Shaping a nanobody against the flagellar export chaperone FliS

The surface this nanobody covers on FliS, a flagellar export chaperone from Enterococcus italicus, is mostly helical. It mixes leucines, isoleucines and a tryptophan with polar and charged side chains, and it takes in a short stretch of loop. All the structures and outcomes described here come from computation, and none reflects a measurement of binding.

The target sequence is: MNYQNAQANYLANQILSASPNRLIELLFENAIKQTKLAEMAVEKQDILAIHTHLIKAQKIVSELQQSLNPEVNPELTNDLEALYEFIYQKLVTANINKESKSIQEAQKLLMELLETWQTIMVQQ

The starting nanobody is: QVQLVESGGGLVQPGGSLRLSCAASGFTSNLYLMSWVRQAPGEGFEWVSSIFDDFARLDGDSAKGRFTTSRDDAKNTLYLQMSNLQPEDTGVYYCATQAVRFLSVSEVSWGQGTQVTVSS

The predicted pose of the binder on its target:
């Protein structure tokens, strides 16, 4: 009944609690992967592939941006919001111009965010 | 409120296949992690897999190589394709979901489970 459901829910929460952090890490990793694939597509002048990979990267960055919780450390959340918006706009610019420099700028920032996230997870 | 309804369980012979489904409703965004968790008779819960989207999926040891987790965001439906099923896979399979939020713990919602029985 309610007590058994509460115990099961508590145990499941413990089992599942690490998965969201690892999934956010995977989102960073896959956004970076999409930017690398987009760079390769620019070198090949494959316009459709450039678009496909940059749209996927934009989707991932938007998901990261929407995952922010302003109730937890509002100052950090505001800084991350601005950073994600900057990255998103670099990906949009790269897609409009079909060029590598904006991709590389977005990629560098995503790599720095991944490293920071990995540091946070170790400290937990 | 988030509600989850599992289906697709049943009786299957060893080596057989089943596809489990979990229909979700009440999501307010696309930011939900969906998971499969199973419980064998008389045992505790075992995490099977979790998926957020096409880019973020984690499989437990029991799922690797035999089970494929996927998700149809348009239908808010989670799937578990199970192959080469063995008697050890017998149990109740639960769908669970939680919001993915930066640096916070989210409450988990559970379905009622669907029974999978692997027997000769």
């Amino acid at each position: 009944m309610n007590y058994q459901n509460a115990q099961a829910n508590y145990l499941a929460n413990q089992i599942l609690s690490a998965s969201p952090n690892r999934l956010i890490e995977l989102l960073f990793e896959n956004a970076i992967k999409q930017t690398k694939l987009a760079e390769m597509a620019v070198e090949k002048q494959d316009i459709l592939a450039i678009h496909t990979h940059l749209i996927k990267a934009q989707k991932i960055v938007s998901e990261l941006q929407q995952s922010l919780n302003p109730e937890v450390n509002p100052e950090l959340t505001n800084d991350l919001e601005a950073l994600y918006e900057f990255i998103y706009q670099k990906l949009v610019t790269a897609n409009i111009n079909k060029e590598s420099k904006s991709i590389q700028e977005a990629q560098k920032l995503l790599m720095e965010l991944l490293e920071t996230w990995q540091t946070i997870m170790v400290q937990q | 409120q988030v509600q989850l309804v599992e289906s697709g369980g049943g009786l299957v012979q060893p080596g057989g296949s089943l596809r489990l489904s979990c229909a979700a409703s009440g999501f307010t965004s696309n930011l939900y992690l969906m998971s499969w968790v199973r419980q064998a008779p008389g045992e505790g819960f075992e995490w099977v897999s979790s998926i957020f989207d096409d880019f973020a999926r984690l499989d437990g040891d029991s799922a690797k190589g035999r089970f494929t987790t996927s998700r149809d965001d348009a239908k808010n439906t989670l799937y578990l394709q199970m192959s080469n099923l063995q008697p050890e896979d017998t149990g109740v399979y639960y769908c669970a979901t939680q919001a993915v939020r930066f640096l916070s713990v989210s409450e988990v919602s559970w379905g009622q489970g669907t029974q999978v029985t692997v027997s000769s």

Residues are numbered sequentially along each chain, without an antibody numbering scheme. The starting binder meets FliS with all three CDR loops and with framework residues F45, W47 and W110. Each round makes one swap in the best design so far and is judged against that design.

Q: Binder L31, in CDR1, rests against target E63 and Q66. What happens with the polar swap L31Q?

A: The design scores about level with the start, so leucine stays. Q31 keeps the contact with Q66 but not with E63, and binder S104 loses its hydrogen bond to target N69. Glutamine finds no hydrogen bond of its own in this model, which may be why it adds nothing.

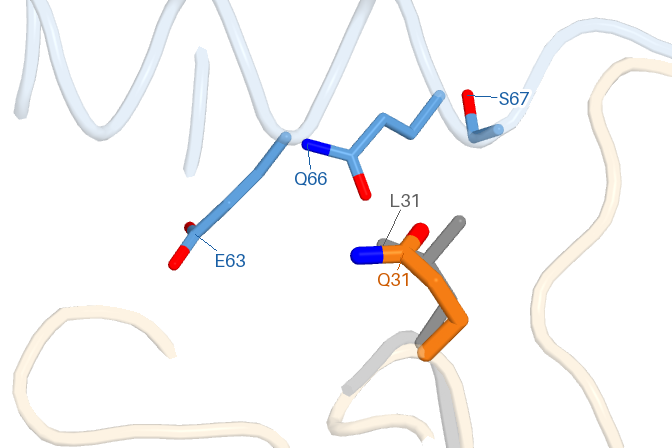
Binder swap L31Q beside target E63, Q66 and S67, with the old side chain in gray, the new one in orange and target residues in blue. The close-ups each come from a single predicted structure, whose polar contacts are dashed; the text goes by what most predictions agree on, which may be fewer bonds.

Q: In CDR2, binder L58 lies against target S19, R22 and L26. How does L58Y fare?

A: It is a predicted loss, and L58 is retained. The tyrosine cannot be placed reliably, so its contacts are unknown. One possibility is that a long, rigid ring fits this stretch of helix less well than a compact aliphatic side chain.

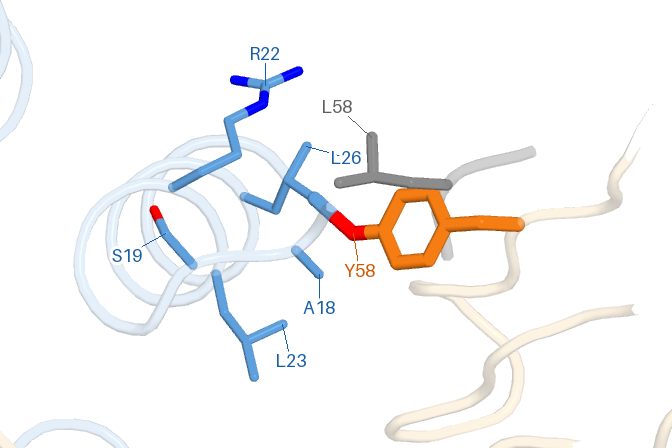
L58Y near target S19, R22, L23 and L26.

Q: Binder S104, in CDR3, hydrogen-bonds to N69 in the target's loop. What does S104E do?

A: The prediction hardly moves, and the swap is set aside. E104 keeps the bond and reaches target V72. Elsewhere, binder D53 gains a salt bridge to target K59, binder F45 and W110 pick up target A12 and L16 respectively, and binder A56 loses target L27. Extra contacts do not necessarily add up to an advantage.

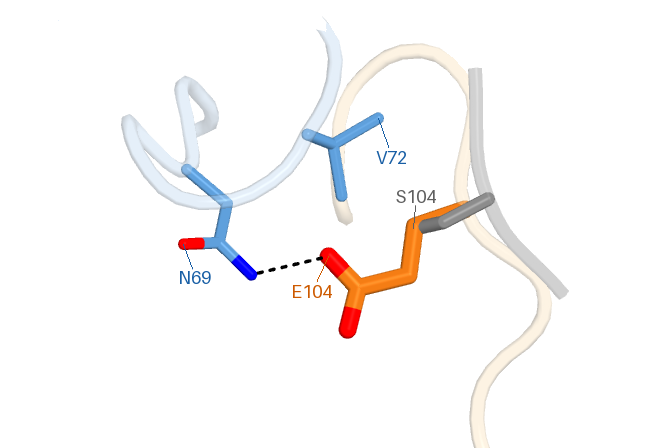
S104E with target N69 and V72.

Q: Binder F55, in CDR2, sits against target N30, K56 and I60 and makes a backbone hydrogen bond to N30. What follows from F55W?

A: The variant scores below the best design so far and is dropped. The position of W55 is uncertain, so it is only a guess that the double ring is too bulky for the space phenylalanine occupies.

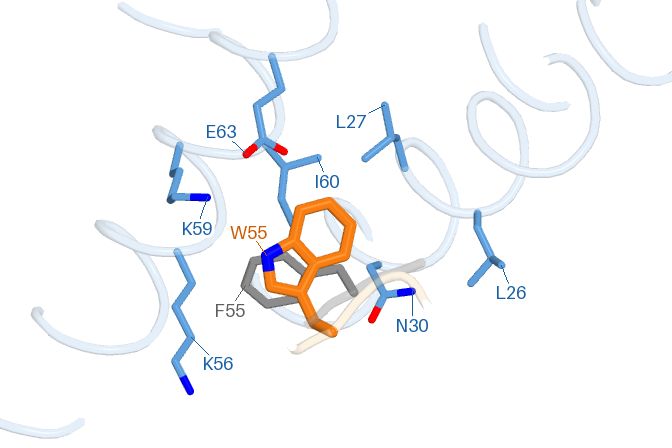
F55W among target residues including N30, K56 and I60.

Q: Binder V100, in CDR3, only grazes target I24 and S67. What is the effect of V100F?

A: It brings a large predicted gain and is carried forward. F100 lies against target P20, L23, I24, L27 and S67, probably covering a mostly nonpolar patch that valine is too short to fill. Binder S50 also gains a hydrogen bond to target S19, and binder D53 a salt bridge to target K59. That bridge appears with S104E too, without benefit, so the ring is the likelier cause.

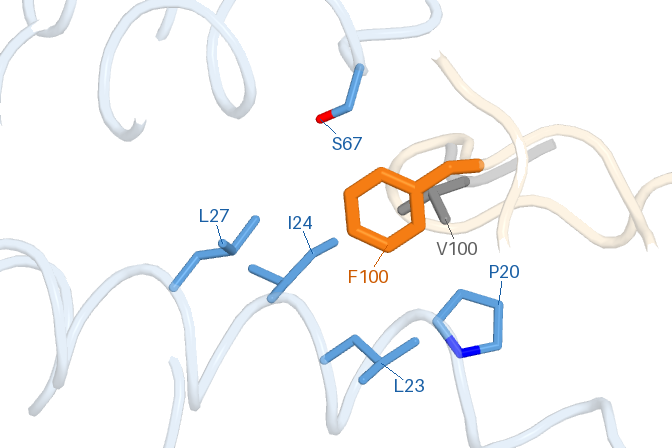
V100F with target P20, L23, I24, L27 and S67.

Q: Binder L33, in CDR1, now touches target P20 and L23. How does the design respond to L33R?

A: It scores far below the best design so far, which keeps its leucine. R33 holds both contacts and adds hydrogen bonds to target S19 and the backbone of target L16, but binder F100 loses touch with P20. Burying a charge beside the nonpolar patch and disturbing the ring probably cost more than the new bonds return.

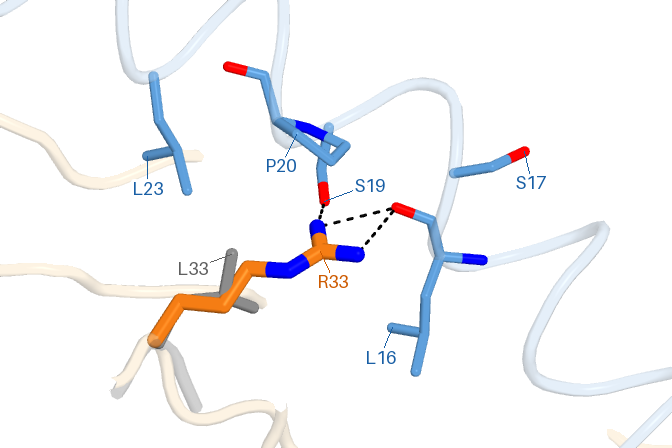
L33R near target L16, S19, P20 and L23.

Q: Binder R101, in CDR3, brushes target Q66, S67, L68 and N69. Does R101S make a difference?

A: There is essentially no predicted change, and arginine remains. S101 makes only glancing contact with target I24 and S67. Neither side chain seems to contribute much, even directly beside binder F100.

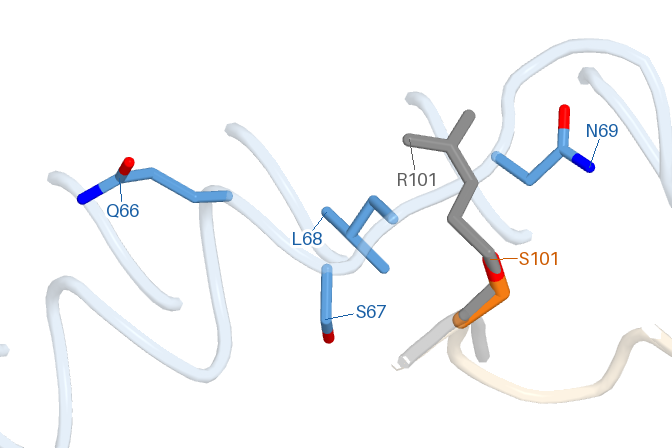
R101S alongside target Q66, S67, L68 and N69.

Q: Binder Q98, also in CDR3, lightly touches target L16 and P20. What comes of Q98R?

A: The result is a large predicted loss, so Q98 stays. The model gives no dependable placement for R98, leaving the contacts unable to explain it. A longer, charged side chain may be hard to accommodate next to these nonpolar target residues.

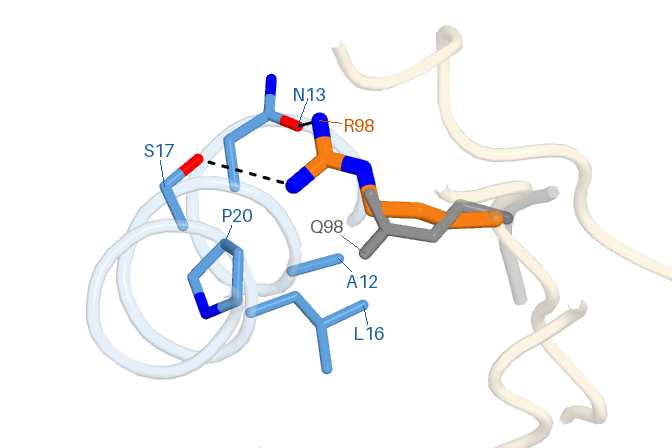
Q98R facing target A12, N13, L16, S17 and P20.

Q: Binder D53, in CDR2, forms a salt bridge with target K59 but also lies near the like charge of target E63. What does reversing its charge with D53K do?

A: The design falls far below the best design so far, and the swap is discarded. Where K53 settles is unclear. Lysine could in principle pair with E63, but it would give up the bridge and might repel K59, which seems to matter more.

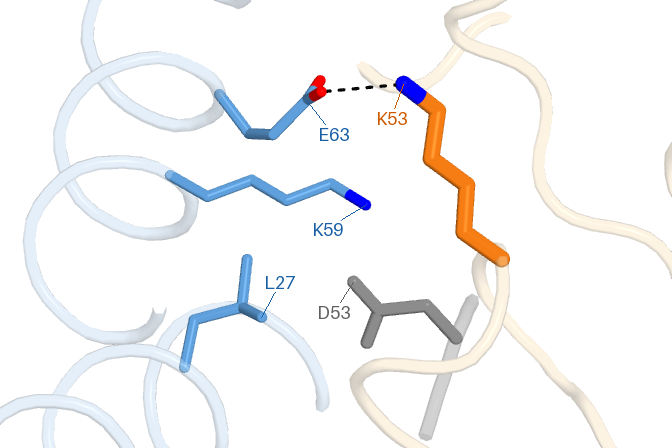
D53K with target L27, K59 and E63.

Q: Binder L58 now contacts target R22, L23 and L26. How does its isomer do, in L58I?

A: The two score about the same, and leucine is kept. I58 touches the same residues. Read alongside the tyrosine round, this suggests that the site suits a medium aliphatic side chain and cares little about where it branches.

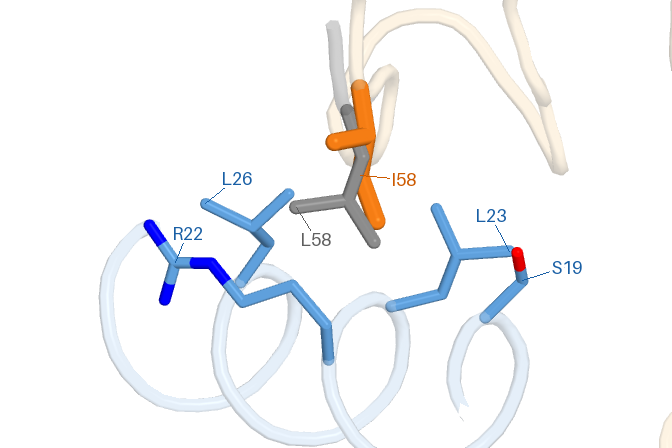
L58I beside target S19, R22, L23 and L26.

Q: Binder S104 still hydrogen-bonds to target N69. What happens when S104G removes its side chain?

A: Neither a gain nor a loss is predicted, and serine stays. G104 has no lasting contact with FliS, so the bond appears to be worth little, perhaps because water can satisfy N69 about as well.

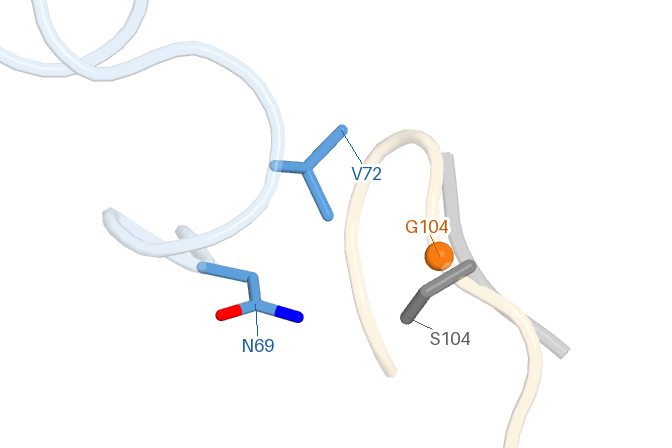
S104G next to target N69 and V72.

Q: Binder F55 retains its contacts with target N30, K56 and I60. What does adding a hydroxyl through F55Y bring?

A: It scores on a par with the best design so far and is not adopted. Y55 preserves those contacts and the backbone hydrogen bond to N30. A single six-membered ring seems to fit with or without the hydroxyl, consistent with tryptophan being too broad.

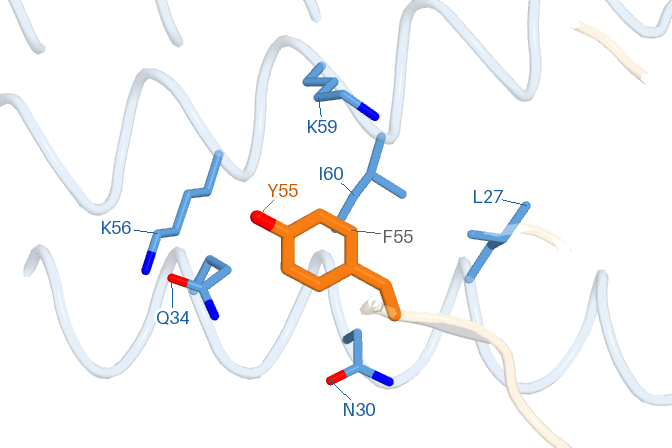
F55Y near target N30, Q34, K56 and I60.

Q: With F100 in place, binder L31 lies against target Q66 alone. How does L31Q turn out in this setting?

A: This time it scores above the best design so far and is carried forward. Q31 stays against Q66 and now hydrogen-bonds to it, a plausible source of the gain, since amides can both donate and accept such bonds. F100 may have shifted the fit enough to let the two pair up. The same swap can have different effects in different backgrounds.

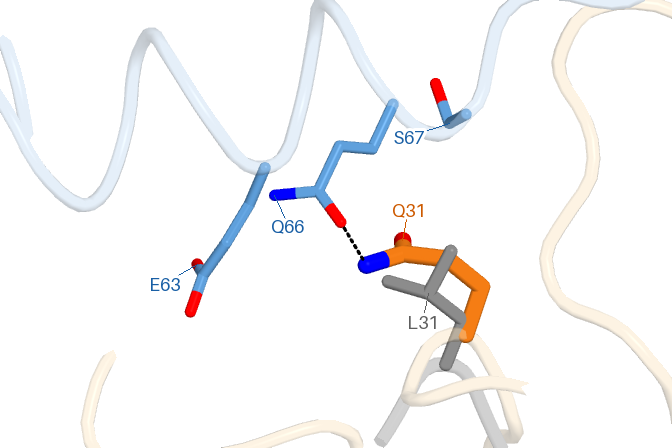
L31Q with target E63, Q66 and S67.

Q: Back in CDR3, binder S104 has its hydrogen bond to target N69. What is the outcome of S104T?

A: The prediction is practically unchanged, and serine remains. T104 makes the same bond. With glutamate, glycine and threonine each matching serine, this position looks permissive.

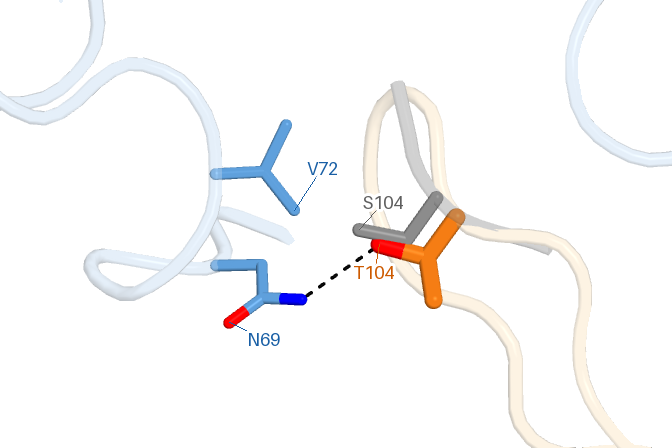
S104T beside target N69 and V72.

Q: Binder S50, in CDR2, hydrogen-bonds to target S19. What happens when S50G removes this side chain?

A: A predicted loss follows, so S50 is kept. G50 makes no consistent contact with FliS, and binder W110 loses its hydrogen bond to target N9. Unlike S104, this serine may help seat the binder, although the added flexibility of glycine could also play a part.

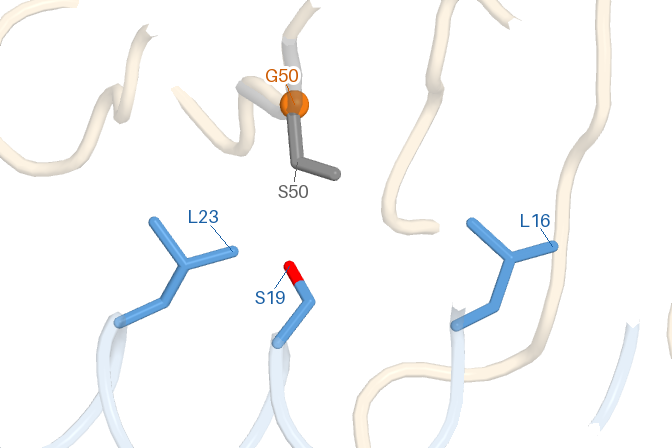
S50G near target L16, S19 and L23.

Q: Binder Q31 both touches and hydrogen-bonds to target Q66. Where does Q31V leave the design?

A: It suffers a large predicted loss, and glutamine stays. V31 still touches Q66, but its side chain cannot form the bond. Leucine lacks that bond too and trails glutamine by less, so valine's shorter, beta-branched shape may carry a further cost.

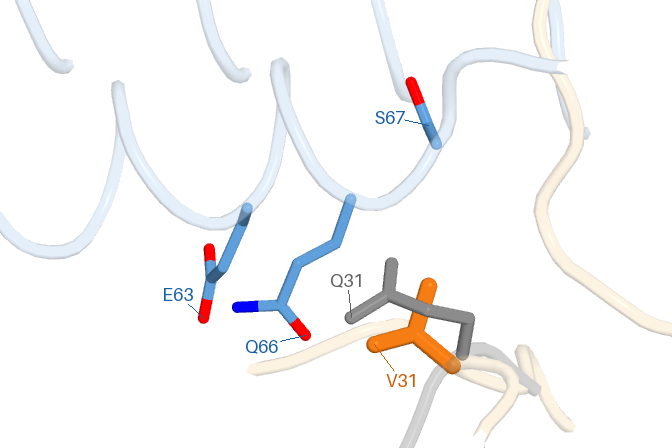
Q31V alongside target E63, Q66 and S67.

The best design overall carries V100F and L31Q. It scores far above the start, and its interface is predicted with moderate confidence.

Its sequence is: QVQLVESGGGLVQPGGSLRLSCAASGFTSNQYLMSWVRQAPGEGFEWVSSIFDDFARLDGDSAKGRFTTSRDDAKNTLYLQMSNLQPEDTGVYYCATQAFRFLSVSEVSWGQGTQVTVSS

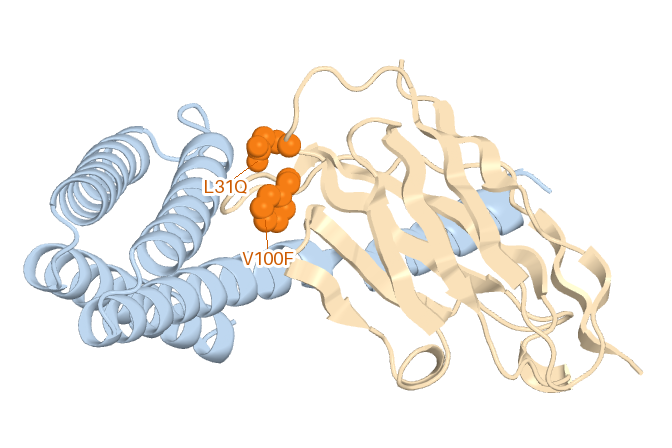
The whole final complex, with FliS in pale blue, the nanobody in pale orange and the side chains changed by L31Q and V100F as orange spheres.

What the predictions favor most on FliS is nonpolar coverage of target P20, L23, I24 and L27. Phenylalanine at binder position 100 supplies it, with leucine at 33 sharing part of the patch. Nearby, binder position 58 suits leucine or isoleucine, and 55 suits phenylalanine or tyrosine. Binder F102 and L103 cover target W117, while binder W47, F52 and W110 add further aromatic contacts, though no round tests these positions.

Around this core, the predictions favor particular polar pairs: binder Q31 with target Q66 once F100 is present, binder S50 with target S19, and an acidic binder D53 with target K59. Binder positions 101 and 104 tolerate the swaps tried without gaining from them. The models argue against arginine at binder positions 33 and 98, lysine at 53, tryptophan at 55, tyrosine at 58, glycine at 50 and valine at 31. They prefer a binder that fills the nonpolar patch closely, brings no new positive charge against it, and keeps those polar partners paired.